Editing a nanobody against Tctex1 domain-containing protein 2

The target was Tctex1 domain-containing protein 2 from Oomycota.

Target sequence: MVAPSSLEDMTGIRLHPRLKPTTTKMKHILSQVLQEKLEKNVYQADKSAALTKELTDAIKMQLKAGNYPRFKYIVQVVLGEQRGEGVRMGCRCLWDAGIDCYASETFVNDSLFCVAVAYAVYLY

Starting nanobody, numbered sequentially and not by an antibody scheme: QVQLVESGGGLVQAGGSLRLSCAASESTLVPLQIGWFRQAPGPEREFVATINWDSGRQYYRNSVKGRFTISRDNAKNTVYLQMNNMKPEDTAVYYCAALYLDLGRGPSFESYWGQGTQVTVSS

This is the structural model for those sequences.
Amino acid sequence: MVAPSSLEDMTGIRLHPRLKPTTTKMKHILSQVLQEKLEKNVYQADKSAALTKELTDAIKMQLKAGNYPRFKYIVQVVLGEQRGEGVRMGCRCLWDAGIDCYASETFVNDSLFCVAVAYAVYLY
Amino acid sequence: QVQLVESGGGLVQAGGSLRLSCAASESTLVPLQIGWFRQAPGPEREFVATINWDSGRQYYRNSVKGRFTISRDNAKNTVYLQMNNMKPEDTAVYYCAALYLDLGRGPSFESYWGQGTQVTVSS
């Protein structure tokens, strides 16, 4: 017995997404990745770039596993030594004011700090 | 764009307590992390304690765990540092510092610092 489809969306080009990533779920992913990779870590300048890439890749992979069609993720990770210096980092990319949500998390220990921000961008 | 104003510094005897406050001005920026750093005479400024603004998760330098407590009052945009059982090595200028996210034309982070408040612990 084949159940009929309850919805047919072949006629519209402006479909609303049925599911969206939530800030809460994205924040949980950020927190989990930062804790797993940084909890026992000590800052090492010569390994900082590689660790930053590893964090970024892990976050992107877990975000994509949520299977939200038509969403792309932008992930920024800053990893630094705990020296009490100011932080300034900007993104010089074009981005659409229509971003639906973002999440951020931080991790801190005696040796290092880390800031991760993820943005979910809906593609029409 | 963000002003941070510290208060509560002063002179205290060893074993005593002080409470620092840091009031942040209202802003369209998104607060991520706010807390305290300190600088004793010498070249290095050191992390003391911070709190994640959204989750309330707290981080402490190991040497102050169990003696210092960071807390926040989101309604007043204020963060507190309760310093108990103070020791001469806690003597320093204490700075409030905060990290904000600007969601404007492109995501960016910027830190803001207060002017500092002197804390002196006499033996």
């Amino acid at each position: 017995m084949v159940a009929p489809s309850s919805l047919e969306d072949m006629t519209g080009i402006r479909l609303h997404p049925r599911l969206k990533p939530t800030t809460t779920k994205m924040k949980h992913i950020l927190s989990q990745v930062l804790q797993e990779k940084l909890e026992k870590n000590v800052y090492q300048a010569d390994k900082s770039a590689a660790l930053t890439k590893e964090l970024t890749d892990a976050i992107k992979m877990q975000l994509k596993a949520g299977n939200y069609p038509r969403f792309k993720y932008i992930v920024q990770v800053v990893l630094g030594e705990q020296r009490g210096e100011g932080v300034r980092m900007g993104c010089r990319c074009l981005w659409d004011a229509g971003i639906d949500c973002y999440a951020s998390e931080t991790f801190v220990n005696d040796s290092l700090f880390c800031v991760a921000v993820a943005y979910a961008v809906y593609l029409y | 764009q963000v002003q941070l104003v510290e208060s509560g510094g002063g002179l205290v005897q060893a074993g005593g307590s002080l409470r620092l406050s840091c009031a942040a001005s209202e802003s369209t920026l998104v607060p991520l992390q706010i807390g305290w750093f300190r600088q004793a005479p010498g070249p290095e400024r050191e992390f003391v304690a911070t709190i994640n603004w959204d989750s309330g998760r707290q981080y402490y330098r190991n040497s102050v765990k169990g003696r210092f407590t960071i807390s926040r009052d989101n309604a007043k945009n204020t963060v507190y540092l309760q310093m108990n059982n103070m020791k001469p090595e806690d003597t320093a200028v204490y700075y409030c510092a905060a990290l904000y996210l600007d969601l404007g034309r492109g995501p960016s982070f910027e830190s803001y610092w207060g002017q500092g408040t002197q804390v002196t612990v006499s033996s």

All structures and binding outcomes here came from a structure prediction model, and none was measured experimentally.

Trial 1 made two edits to the starting nanobody, Y to R at position 59 and S to D at position 111, and the variant was predicted to bind far worse. Y59, in CDR2, had lain against target F107 and V108 and hydrogen bonded to the backbone of target T106. S111, in CDR3, had bonded to the backbone of target V87 through both its own backbone and its hydroxyl. Charged side chains may have suited these uncharged sites poorly, but the variant could not be placed reliably, and neither edit could be blamed alone. The starting design remained the running best.

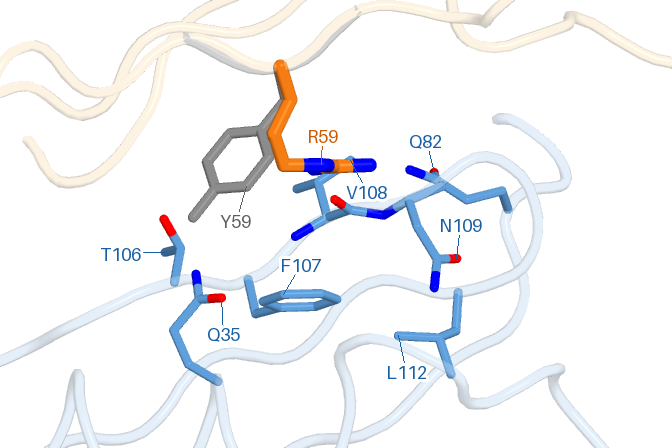
Y to R at position 59, overlaid on the earlier pose, with the old side chain gray, the new one orange and target residues including T106, F107 and V108 blue. These views use one predicted model apiece and draw its polar contacts as dashes; only those that persist from model to model count as bonds in the text.

Trial 2 combined L to V at position 99 with L to F at position 103, and predicted affinity was much lower. In CDR3, L99 had touched target V115, while L103 had rested on target Y102 and Y119. Valine has a shorter reach than leucine and phenylalanine needs more room, so either could have spoiled the fit. With no dependable pose to settle the matter, the cause stayed open, and both edits were dropped.

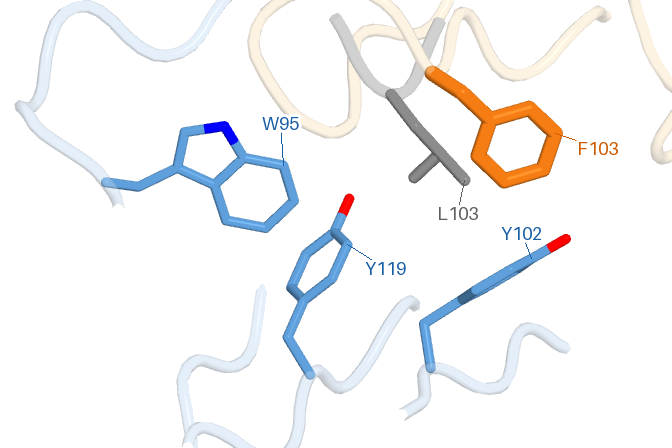
L to F at position 103, overlaid on the earlier pose beside target W95, Y102 and Y119.

Trial 3 changed S to I at position 111, which was predicted to destabilize the complex severely. The model found no convincing arrangement for this variant. Isoleucine lacks the hydroxyl that serine had offered to the backbone of target V87, and its branched side chain may also have crowded a spot where the two backbones ran close together. Serine stayed.

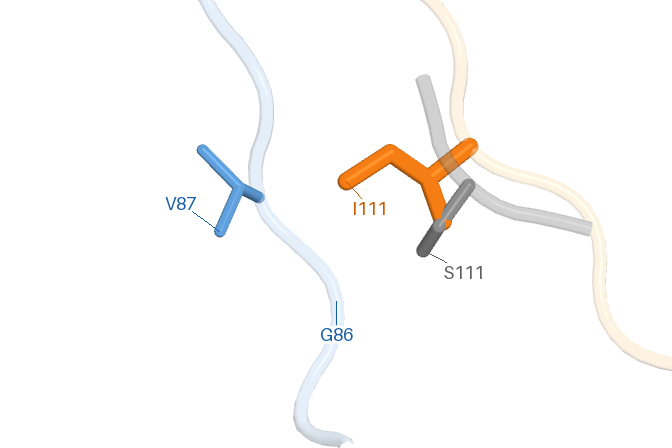
S to I at position 111, with target G86 and V87.

Trial 4 paired L to I at position 32 with P to F at position 107, and the design was predicted to bind better. In CDR1, L32 had only grazed target S104 and V115, and I32 made similarly faint contact with target S104 and T106. More changed in CDR3. P107 had sat against target Q76, C91, W95 and Y119, with a backbone hydrogen bond to C91. F107 instead lay against target I99 and Y119, and binder G106 took over the backbone bond to C91. Binder R45 lost contact with target G84, as did binder F109 with target V78. The aromatic ring plausibly suited its nonpolar and aromatic neighbors, although the gain could not be assigned to one edit. Both were carried into the new running best.

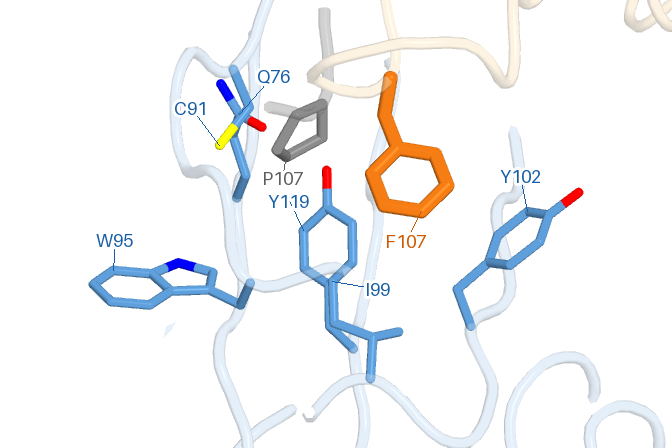
P to F at position 107, among target Q76, C91, W95, I99, Y102 and Y119.

Trial 5 made the edits F to P at position 107 and S to F at position 111, giving a far lower predicted affinity. The first removed the ring that had met target I99 and Y119. The second put a bulky side chain where serine had nestled against target G86 and bonded to the backbone of target V87. No trustworthy pose emerged. Since the starting design had accommodated P107, position 111 was the likelier source of trouble, though this trial did not isolate it. Neither edit was kept.

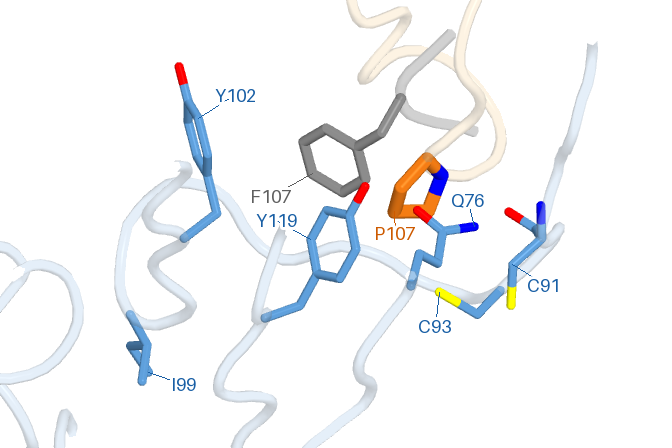
F to P at position 107, with target residues including C91, I99 and Y119.

Trial 6 repeated S to I at position 111, now alongside I32 and F107, and the variant was predicted to bind worse than the running best. Isoleucine still touched target G86, but the hydrogen bonds to target V87 were gone, including the one between backbones. This suggested that a side chain edit can also cost a backbone bond, perhaps by holding the chains apart. The edit was discarded.

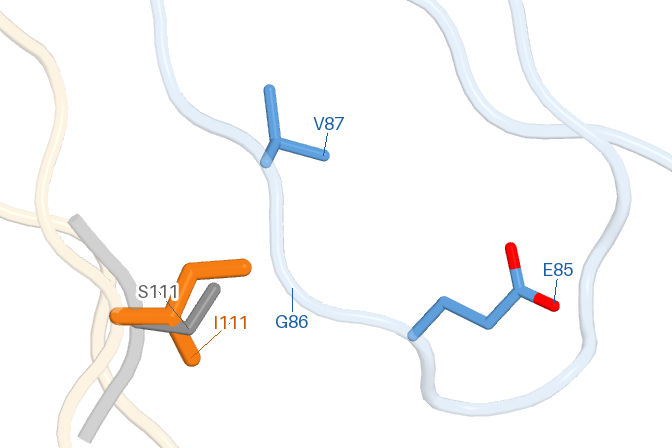
S to I at position 111, next to target E85, G86 and V87.

Trial 7 changed D to S at position 54 and Y to N at position 59, a pair predicted to destabilize the complex greatly. Binder D54 had formed a salt bridge with target K27, on a helix. Binder Y59 had hydrogen bonded to target Q35 and the backbone of target T106 while covering target F107 and V108. Both replacements were polar, but serine carries no charge and asparagine has no ring. Either loss could have mattered, and the binding geometry was too uncertain to say more. The running best was unchanged.

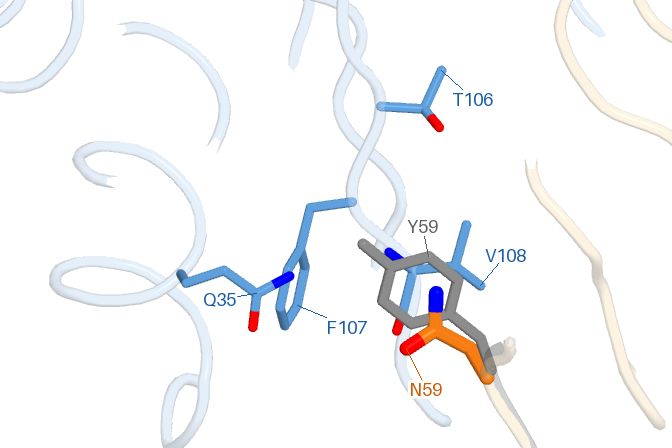
Y to N at position 59, overlaid on the earlier pose with target Q35, T106, F107 and V108.

Trial 8 changed G to P at position 106, and predicted affinity was higher. The local contacts did not explain this, since glycine's backbone bond to target C91 disappeared and proline only brushed target W95. Elsewhere, binder R45 regained contact with target G84, and binder N52 gained hydrogen bonds to target E105 and the backbone of target T106. Proline restricts the backbone far more than glycine does, so it may have held CDR3 in a favorable shape. P106 joined I32 and F107 in the running best.

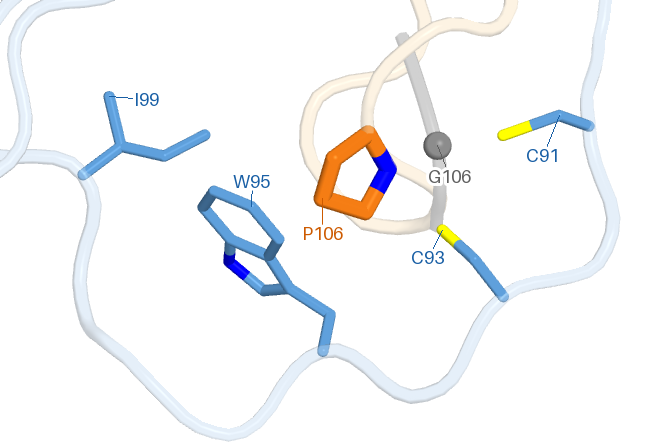
G to P at position 106, near target C91, C93, W95 and I99.

In trial 9, Y to G at position 59 gave a nanobody predicted to bind much worse. Tyrosine had spread across target T106, F107 and V108, with hydrogen bonds to target Q35 and the T106 backbone. Glycine has no side chain to supply any of this, which probably explained why the model could not settle on a pose. Tyrosine was retained.

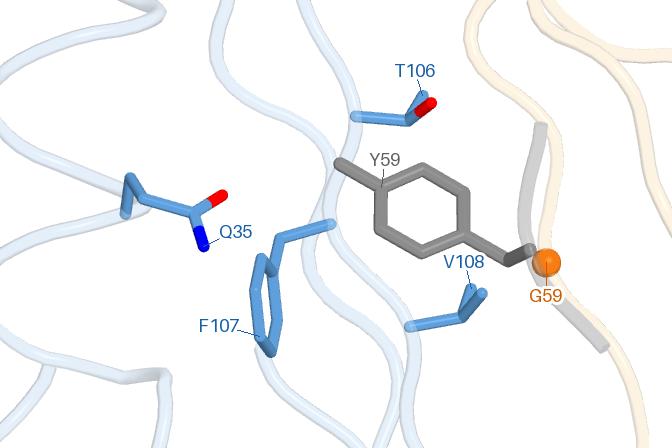
Y to G at position 59, with target Q35, T106, F107 and V108.

Trial 10 changed S to V at position 111 and was predicted to destabilize the complex strongly. In the running best, serine hydrogen bonded to the backbone of target V87. Valine is only modestly larger, but it is branched and has no hydroxyl. Although the variant's placement was unreliable, the result fitted a need for a small hydrogen bonding side chain here. The edit was dropped.

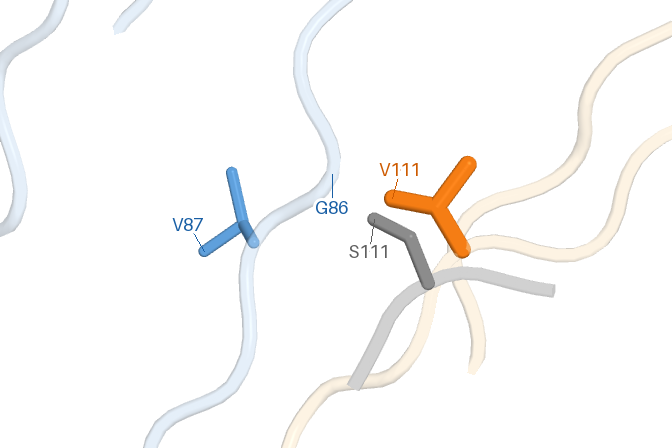
S to V at position 111, beside target G86 and V87.

Trial 11 tested Y to M at position 59, and predicted affinity was far lower. Methionine kept the contacts with target F107 and V108, but lost the packing against target T106 and the hydrogen bonds to its backbone and to target Q35. Binder R45 also parted from target G84, and binder R57 from target Q35. Nonpolar contact alone was apparently not enough at this site, so the running best kept its tyrosine.

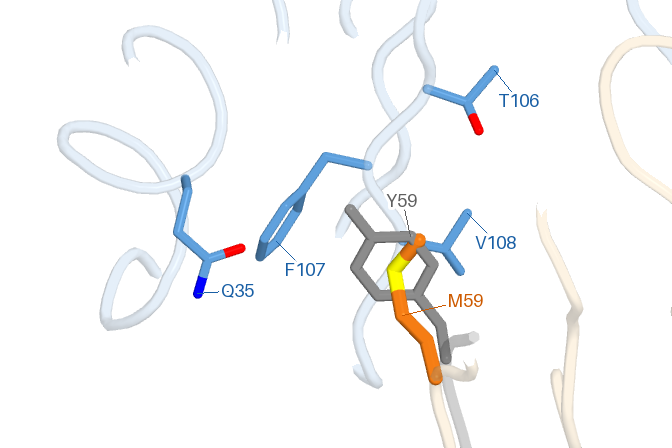
Y to M at position 59, facing target Q35, T106, F107 and V108.

With Y to S at position 59, the trial 12 variant was predicted to bind far worse. Serine made only marginal contact with target V108 and none of tyrosine's hydrogen bonds, while binder W113 lost contact with target G86. Taken with the methionine result, this suggested that the site needed both a broad packing surface and a hydroxyl held far enough out to reach the target. The edit was not kept.

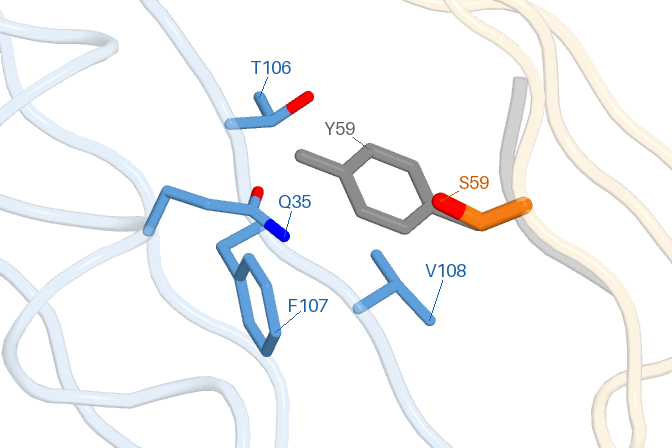
Y to S at position 59, shown with target Q35, T106, F107 and V108.

Trial 13 combined Y to V at position 59 with L to V at position 103, and the pair was predicted to destabilize the complex by a wide margin. The first edit removed the ring and hydroxyl that had engaged target Q35 and T106 through V108. The second shortened the side chain resting on target Y102. There was no reliable pose to inspect. Earlier trials suggested that losing tyrosine could account for the result, leaving the effect of V103 unknown. Both edits were set aside.

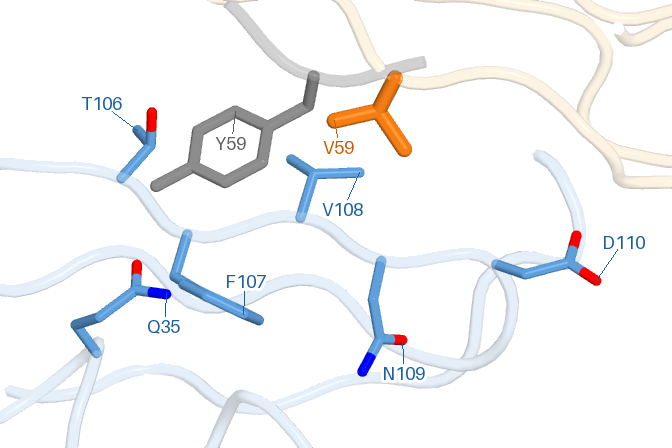
Y to V at position 59, with target residues including Q35, T106, F107 and V108.

Trial 14 changed Q to L at position 33, and the nanobody was predicted to bind better. This CDR1 glutamine had both touched and hydrogen bonded to target T106, whereas leucine kept only the packing. Binder Y59 gained a further hydrogen bond to T106, binder I32 met target V115, and binder T50 met target V108. In exchange, binder R45, F47 and N52 lost their contacts with target G84, N109 and E105, respectively. Threonine has both a methyl and a hydroxyl, so leucine may have suited its nonpolar side while tyrosine satisfied its polar one. L33 was carried into the running best.

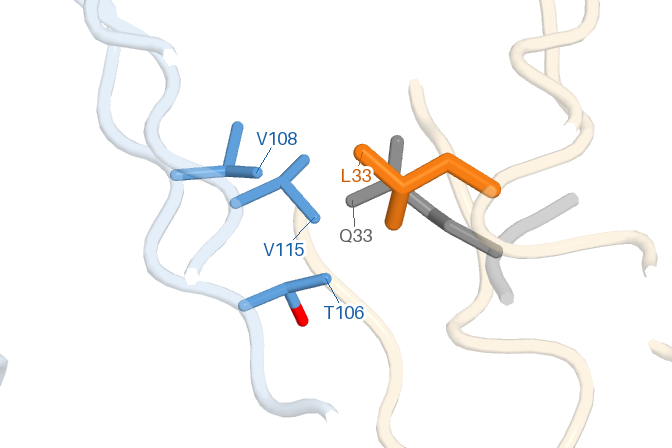
Q to L at position 33, near target T106, V108 and V115.

In trial 15, the edit was F to T at position 109, and predicted affinity was lower. The CDR3 phenylalanine had covered Q76, V78, V115 and V117 on the target's strands. Threonine preserved the backbone bond to target M89 but packed only against V78. Binder F37 gained contact with target Q82, while binder Y59 stopped packing against target T106. The small side chain probably left a mostly nonpolar patch poorly filled, and phenylalanine stayed.

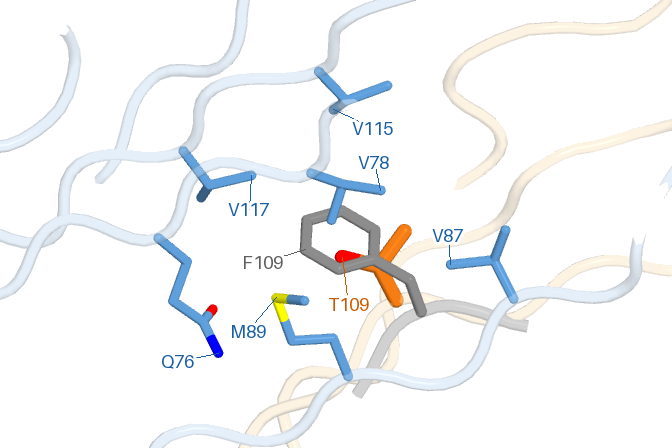
F to T at position 109, among target Q76, V78, V87, M89, V115 and V117.

Trial 16 changed S to L at position 111, and the variant was predicted to bind much worse. Leucine touched target G86 and V87 as serine had, but both the side chain and backbone hydrogen bonds to V87 vanished. Binder L99 also lost contact with that valine, although binder F107 gained contact with target C93. As with isoleucine, nonpolar bulk seemed a poor substitute for close hydrogen bonding, and the edit was rejected.

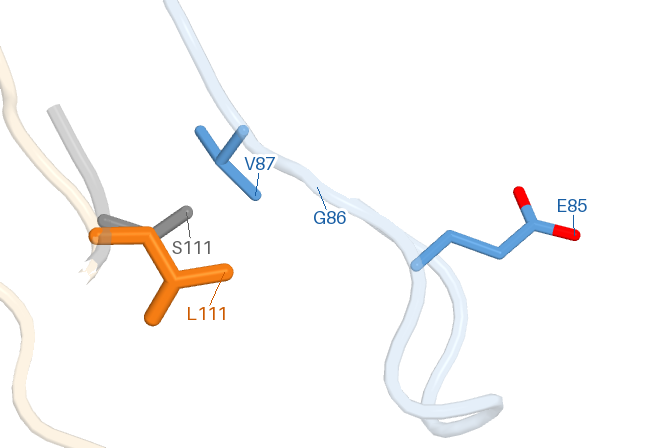
S to L at position 111, beside target E85, G86 and V87.

The best design overall came from trial 14 and was predicted to bind far better than the start. It carried L to I at position 32, Q to L at position 33, G to P at position 106 and P to F at position 107.

Final sequence: QVQLVESGGGLVQAGGSLRLSCAASESTLVPILIGWFRQAPGPEREFVATINWDSGRQYYRNSVKGRFTISRDNAKNTVYLQMNNMKPEDTAVYYCAALYLDLGRPFSFESYWGQGTQVTVSS

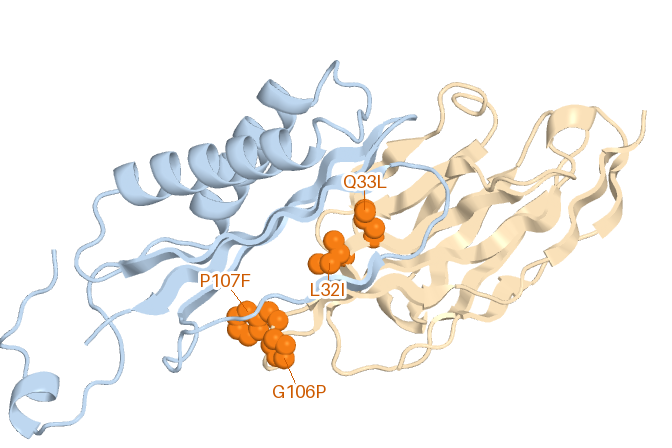
The whole final complex, with the target pale blue, the binder pale orange and the side chains that differ from the start as orange spheres.

The predictions favored a binder that kept tyrosine at position 59 and serine at position 111. In the confidently modelled final complex, Y59 supplied a ring and a hydroxyl to the target strand from T106 to V108, while the small S111 bonded closely to the backbone of target V87. Position 109 did better with an aromatic ring over target V78, V115 and V117. Around these anchors, the predictions favored leucine at position 33 against target T106, and proline at position 106, which ended up against target C91. Phenylalanine at position 107, lying on target I99 and Y119, was favored together with isoleucine at position 32. Binder E44, D54 and E110 formed salt bridges with target R83, K27 and R88, respectively, though none was tested alone.

The edits to avoid, by these predictions, were putting a larger nonpolar side chain at position 111, giving up the tyrosine at position 59, and shrinking the side chain at position 109. The leucines at positions 99 and 103 were changed only in paired edits, so the case for keeping them was less certain.